# A minibinder interface with 3-methyl-2-oxobutanoate hydroxymethyltransferase

The starting design is a 92-residue minibinder set against 3-methyl-2-oxobutanoate hydroxymethyltransferase from a Flavobacteriaceae bacterium. All structures and outcomes here are computed, and none is measured.

Target sequence: MQFTKRTLIVLMIFSIGSLFGQSKPSDLVKTFFEDFHRQDTLQLANHFVSDAVMKSISQDATGQTKISTLAIERFVQSIGSMPSNRKFEEKILAYEVKEDGLMAKVWTPYEFYIDQKLSHTVVNLFVLSKINEEWKIVFLIDTRYR

Starting design: SEREERLEAIRETAEQIREAVRNGASAEELARLLKRVHELLDEAGPDEASELIIQSYDLIFAVFAGDRPSPEELQRELEQHADAAEEWAENQ

In silico complex, binder last:
Amino acid sequence: MQFTKRTLIVLMIFSIGSLFGQSKPSDLVKTFFEDFHRQDTLQLANHFVSDAVMKSISQDATGQTKISTLAIERFVQSIGSMPSNRKFEEKILAYEVKEDGLMAKVWTPYEFYIDQKLSHTVVNLFVLSKINEEWKIVFLIDTRYR
Amino acid sequence: SEREERLEAIRETAEQIREAVRNGASAEELARLLKRVHELLDEAGPDEASELIIQSYDLIFAVFAGDRPSPEELQRELEQHADAAEEWAENQ
Repeated sequence: MQFTKRTLIVLMIFSIGSLFGQSKPSDLVKTFFEDFHRQDTLQLANHFVSDAVMKSISQDATGQTKISTLAIERFVQSIGSMPSNRKFEEKILAYEVKEDGLMAKVWTPYEFYIDQKLSHTVVNLFVLSKINEEWKIVFLIDTRYR
Repeated sequence: SEREERLEAIRETAEQIREAVRNGASAEELARLLKRVHELLDEAGPDEASELIIQSYDLIFAVFAGDRPSPEELQRELEQHADAAEEWAENQ
């Protein structure tokens, strides 16, 4: 009889640990991609600190490097405005992590497919900070190759 | 026919994009129109229209990001996209 009550206490302690997001930096980024794919704009925005910045690096038609800077609200709006048909897929090739206490970076090369054909490759660099035991995105930068 | 209705909707949406560009429409309105023409192309001929389908994602991002060197370059690209979608529909 008493063993059952103590077992429940142990399970609750492990559940509480999970609720505080003791997850790895890569777990935050995996959840980000899930919310991205679902176009869940509310949850997508919640992964960022309020003053986070995104940059995107590409080339124009002349081969010149172009850098865009987006407020997170605008980035989230763009994702919410994308077509929702089931013809595109994201394949994340790696989660390369470096962690230093309150800061982490996660490097994610990935491939974007439309109709099972490779459309382009993207590399993301997520810069994360640990705030209230949760990893949050403070800076995101990507490169887009065609 | 249903097929001809979809092709006409592509042509109409292309004209709406050109009009929205001329009128200085918001990023939200441009993105809505780009999404609509993407969905119509996807239903009508996803293999033949695949370049236009891919381009719509880039343009939706661009209207929110302003990642083109100038508003004039973005406007030109939006008009070119609309023209290409209309031309595709006319050749079906």

The binder presents its second and third helices to the target. On helix 2, E28 pairs with target R74, while K35, H38 and D42 follow the target loop from P83 to K87. On helix 3, I54, Y57, I60, F61, F64 and A65 form a largely nonpolar face, and D58 pairs with target R146. Each variant is made from and compared with the current lead, the best design so far.

## The target's P83 loop and adjoining helix

D42F replaces a binder aspartate that hydrogen-bonds to target N85 and forms a salt bridge with K87. If this substitution is made, the binder is predicted to bind about equally well, and the starting design remains the current lead. The ring lies against both target residues, so nonpolar contact may compensate for the lost polar bonds.

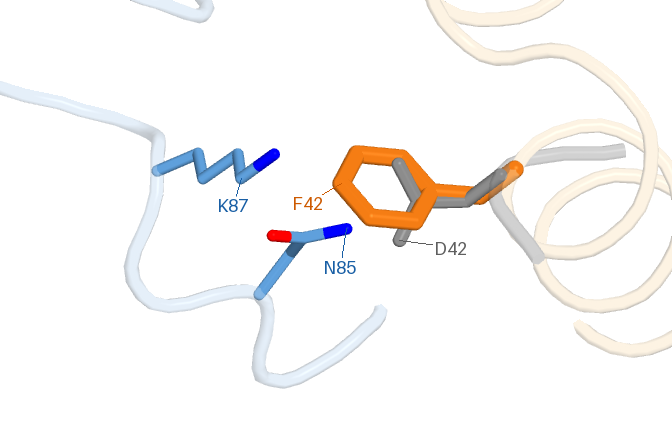
Binder D42F beside target N85 and K87, with the old side chain gray, the new one orange and target residues blue. Each close-up shows one of several predicted models, with close polar atoms joined by dashes; the text goes by what most predictions agree on, which may be fewer bonds.

F64Y adds a hydroxyl to the binder ring that rests against R74, Q77, S78 and S81 of the target helix. Once it is made, the modelled interaction is essentially preserved, and F64 stays. Tyrosine keeps these neighbors and adds a hydrogen bond to S81 and a backbone hydrogen bond to R74, which apparently offer little beyond the ring's fit.

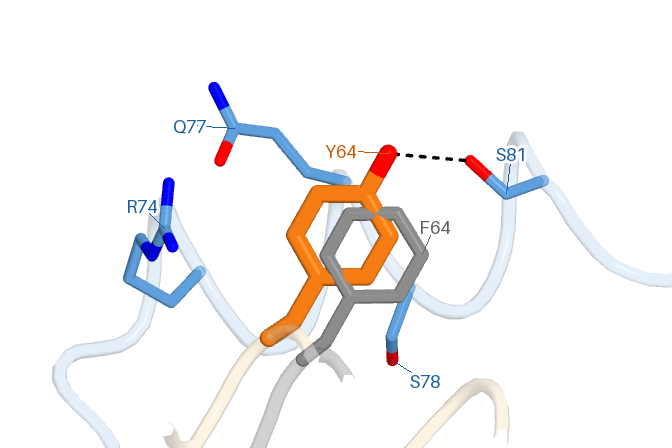
Binder F64Y with target R74, Q77, S78 and S81.

H38R changes the helix 2 histidine that touches target P83 and hydrogen-bonds to N85. The change greatly hurts predicted binding and is dropped. Arginine reaches target P83 and F88, but neither it nor binder D42 hydrogen-bonds to N85. A long, charged side chain may be poorly suited to a site between proline and phenylalanine.

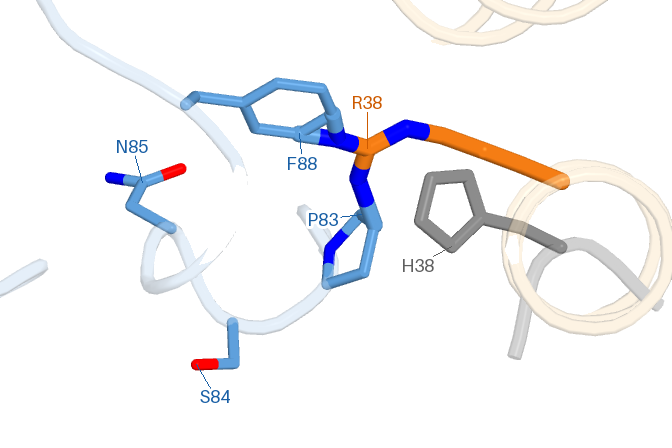
Binder H38R near target P83, S84, N85 and F88.

F64R exchanges the binder ring lying along target R74, Q77, S78 and S81 for a flexible cation. Here, predicted binding gets far worse, and F64 is retained. The variant cannot be placed reliably on the target, so its contacts are unknown. Loss of the ring and repulsion from target R74 are both plausible causes.

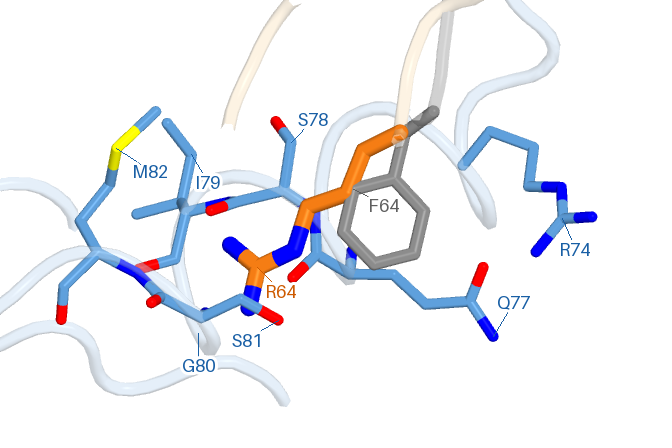
The F64R variant laid onto the earlier design's pose, beside target R74 and Q77 through M82.

H38M puts methionine in place of the binder histidine that meets target P83 and N85. With this substitution, the binder is expected to bind about as well, leaving the current lead unchanged. Methionine contacts target P83 and F88, and binder E39 now reaches P83. This packing may offset the lost hydrogen bonds to N85, which suggests that their loss alone does not explain the arginine result.

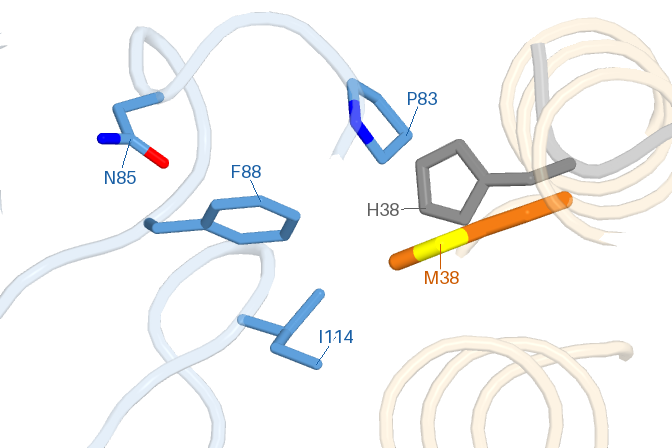
Binder H38M with target P83, N85, F88 and I114.

Y57F removes the hydroxyl from a helix 3 tyrosine seated among target M82, P83, F88 and I114. Once it is gone, the computed interaction is much the same, and Y57 stays. Phenylalanine keeps all but I114, and binder F61 gains target M54. The ring probably does most of the work at this position.

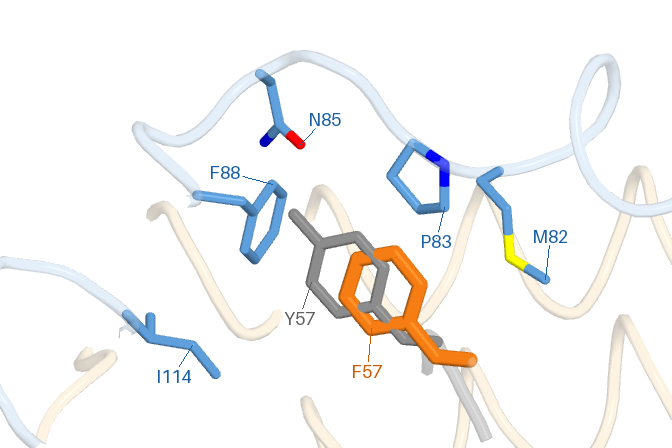
Binder Y57F among target M82, P83, N85, F88 and I114.

K35M removes the charge from a helix 2 side chain that leans on target P83. The change hurts predicted binding and is not kept. Methionine touches target M82 as well as P83, and binder F61 gains target M54 and F75. These added contacts do not explain the decline.

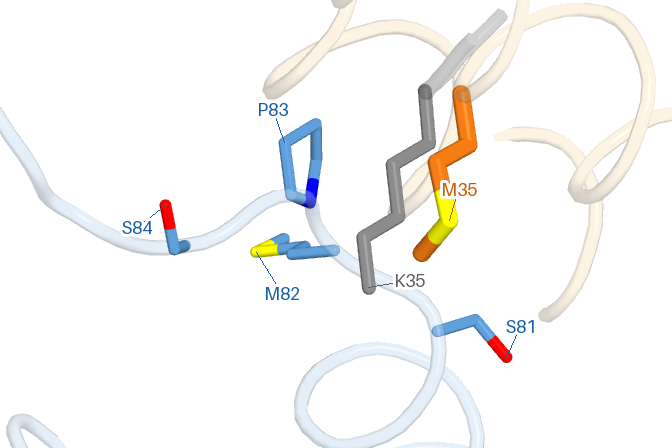
Binder K35M beside target S81, M82, P83 and S84.

F64H places a smaller, more polar ring where the binder meets target R74, Q77, S78 and S81. In this case, modelled binding stays about where it was, and the current lead stands. Histidine rests against Q77 and S78, hydrogen-bonds to S81 and makes a backbone hydrogen bond to R74. Contacts elsewhere rearrange, including loss of the salt bridge from binder D58 to target R146. A flat ring seems sufficient here, even a polar one.

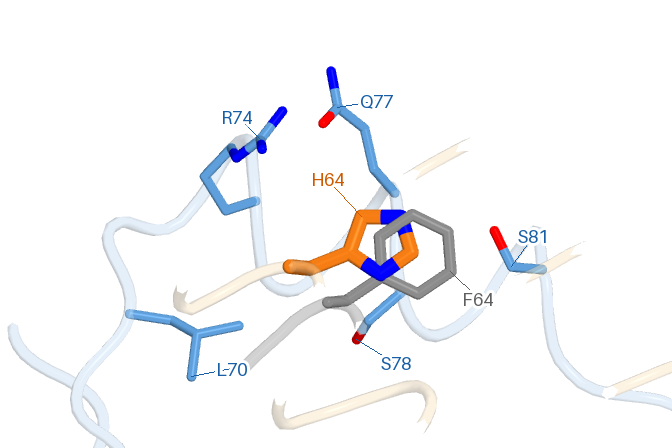
Binder F64H with target L70, R74, Q77, S78 and S81.

## The flanks of the interface

R68Q alters an arginine in the binder loop after helix 3 that has no consistent contact with the target. If it is made, the binder is predicted to bind better, and this variant becomes the current lead. Glutamine only grazes target K66, I67 and S68, but binder D67 gains a hydrogen bond to the backbone of target T69, while binder P69 leaves K66. Removing a positive charge near K66 may let the loop settle more favorably against this strand.

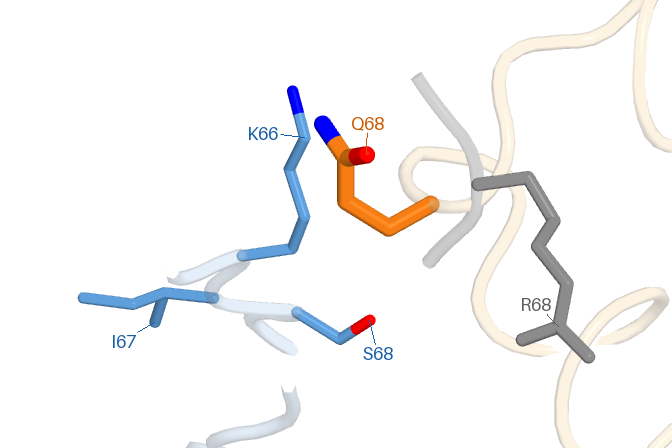
Binder R68Q near target K66, I67 and S68.

D42L replaces the helix 2 aspartate, which in the current lead hydrogen-bonds to target N85 and pairs with R86. Once leucine is in place, the predicted interaction is undermined, and D42 is retained. Leucine touches target K87 and makes neither polar bond. It may compensate less well than the broader phenylalanine, although the two substitutions are made in different backgrounds.

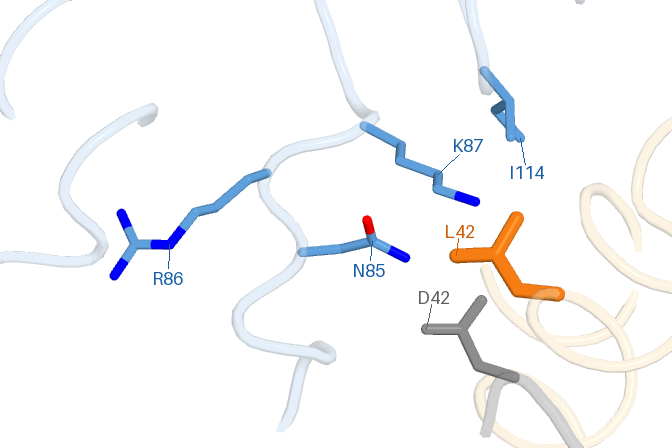
Binder D42L with target N85, R86, K87 and I114.

## The nonpolar face of binder helix 3

I60E introduces an acid where the binder's isoleucine fits against target S81, M82 and P83. The change severely hurts predicted binding and is discarded. No dependable bound arrangement emerges. A likely reason is the cost of burying a carboxylate against methionine and proline without a positive partner.

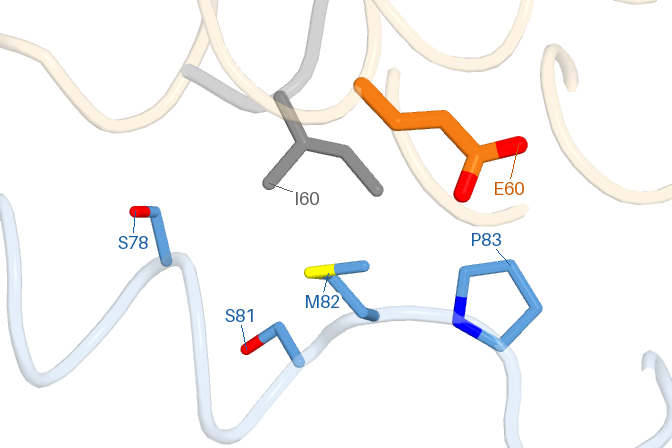
Binder I60E facing target S78, S81, M82 and P83.

I60M swaps the same branched contact with target S81, M82 and P83 for a longer, flexible one. When it comes to this substitution, computed binding gets worse, and I60 stays. Methionine keeps M82 and P83 but loses S81, and binder F61 comes away from target S56 and L70. The site thus appears to select for shape as well as nonpolar character.

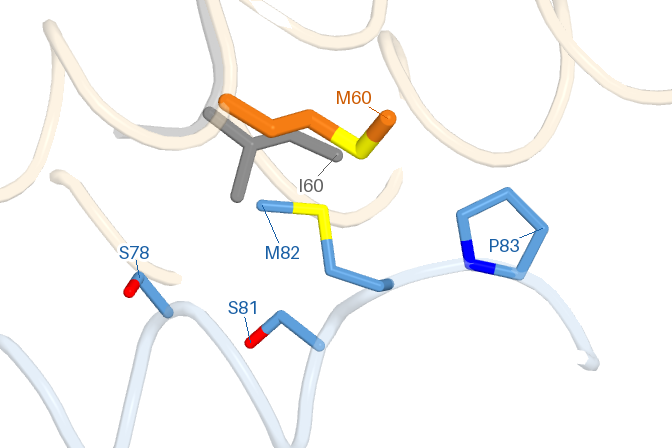
Binder I60M facing target S78, S81, M82 and P83.

F64Q substitutes an amide for the binder ring covering target R74, Q77, S78 and S81. If it is made, the binder is expected to bind far worse, so F64 remains. Glutamine keeps the backbone hydrogen bond to R74 seen in the current lead and bonds to S81, but the packing along the helix disappears and the binder shifts position. Tyrosine and histidine make the same bonds and are tolerated, which points to the ring as the important feature.

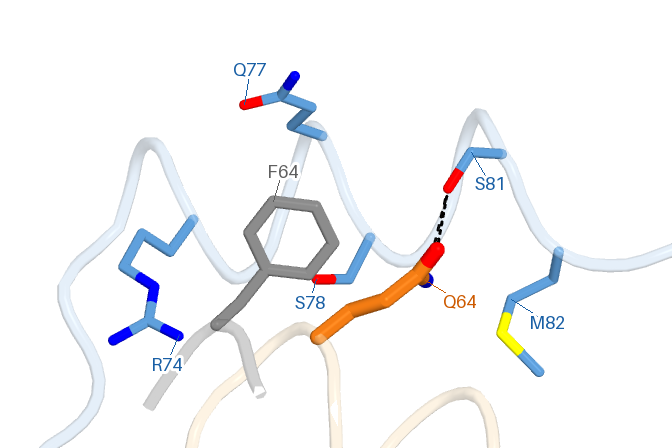
Binder F64Q with target R74, Q77, S78, S81 and M82.

A65E enlarges and charges a small binder residue that touches target L70. The change hurts modelled binding and is not carried forward. Glutamate still meets L70 and hydrogen-bonds to target S68, but binder D67 loses its own bond to that serine and binder F61 loses target S56. The new acid may compete with D67 and crowd the neighboring packing.

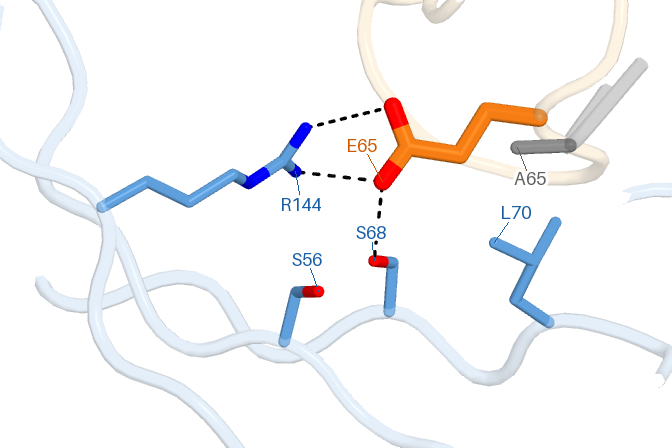
Binder A65E near target S56, S68, L70 and R144.

S50V replaces a serine early in binder helix 3 that makes no lasting target contact. With valine here, predicted binding gets better, and the variant becomes the current lead, carrying R68Q as well. Valine meets target I114, binder I53 gains target F88, and binder Y57 hydrogen-bonds to the backbone of target P83. The small branched side chain probably extends the nonpolar face over I114 and helps seat the helix.

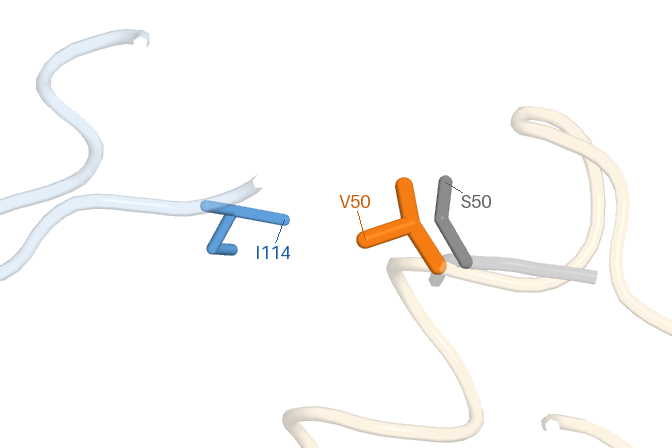
Binder S50V beside target I114.

## The polar side chains of binder helix 2

H38M is now made in a lead whose histidine touches both target P83 and F88 and hydrogen-bonds to N85. Once it is made, the computed interaction is weakened, and H38 stays. Methionine holds P83 and F88, but the bonds from binder positions 38 and 42 to N85 are lost, as is the contact of binder I53 with F88. Since histidine already reaches F88 here, methionine may have less to offer than in the starting design.

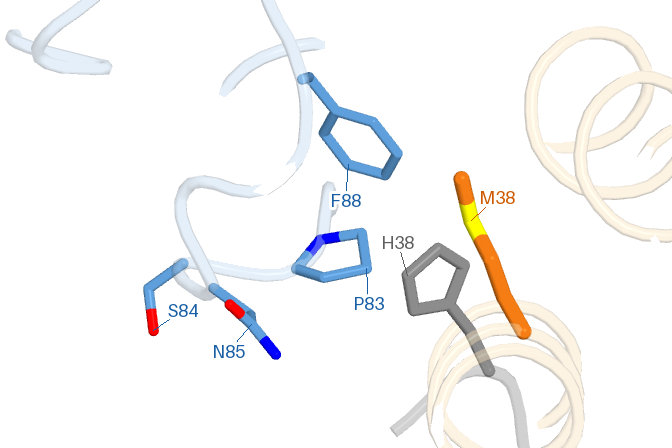
Binder H38M with target P83, S84, N85 and F88.

K35M is likewise made in this background, where the binder lysine still rests against target P83. The change greatly hurts predicted binding and is rejected. Methionine touches target S81 and P83, while binder H38 and I53 lose target F88 and binder V50 loses I114. Those losses may explain the larger penalty here, but why lysine is preferred in both backgrounds remains unclear.

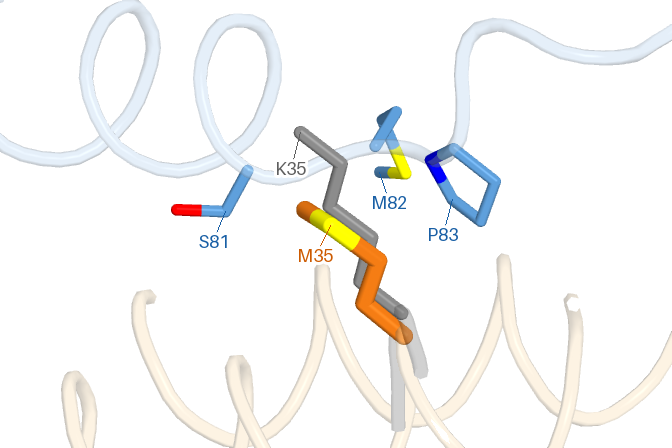
Binder K35M beside target S81, M82 and P83.

E28Q neutralizes the binder glutamate that forms a salt bridge with target R74. For this substitution, predicted binding stays about where it was, and E28 is kept. Glutamine merely brushes target Q77, and binder D42 gains contact with target K87. The salt bridge seems to contribute little, as is common for ion pairs exposed to water.

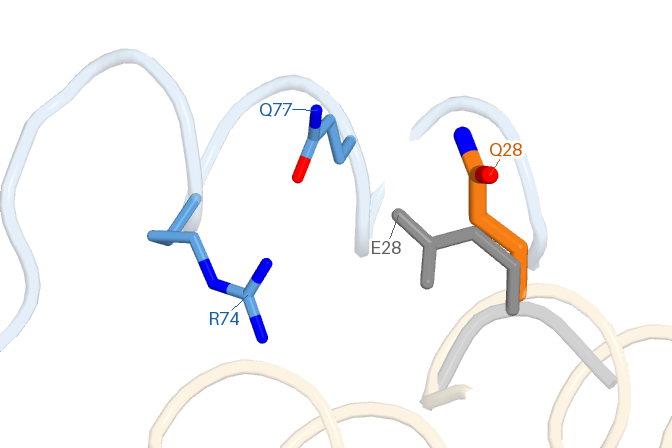
Binder E28Q with target R74 and Q77.

## The interface as a whole

The best design overall carries S50V and R68Q and is predicted to bind far better than the starting design, with a confidently modelled interface.

Final design: SEREERLEAIRETAEQIREAVRNGASAEELARLLKRVHELLDEAGPDEAVELIIQSYDLIFAVFAGDQPSPEELQRELEQHADAAEEWAENQ

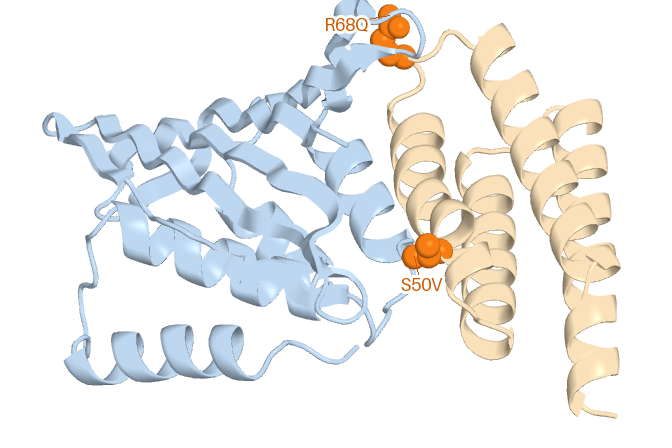
The whole final complex, with the target pale blue, the binder pale orange and the side chains that differ from the start as orange spheres.

The predictions favor a binder whose helix 3 offers a closely fitted nonpolar face. Position 64 needs an aromatic ring against the target helix, with phenylalanine, tyrosine and histidine serving about equally. Position 60 favors isoleucine beside target S81 and M82, position 57 accepts tyrosine or phenylalanine against P83 and F88, and valine at position 50 extends the face to target I114. Binder I54, D58 and F61 also contact the target, but their preferences are untested.

Around this core, the predictions favor glutamine over arginine at binder position 68, with D67 free to bond to target S68 and T69. On helix 2, they favor keeping K35 against target P83 and H38 and D42 bonded to N85, although phenylalanine is tolerated at 42 in the starting design and the charge at 28 appears dispensable. The substitutions to avoid in the binder are arginine or glutamine at 64, glutamate at 60 or 65, arginine at 38, leucine at 42, and methionine at 35, at 60 or, in the final background, at 38.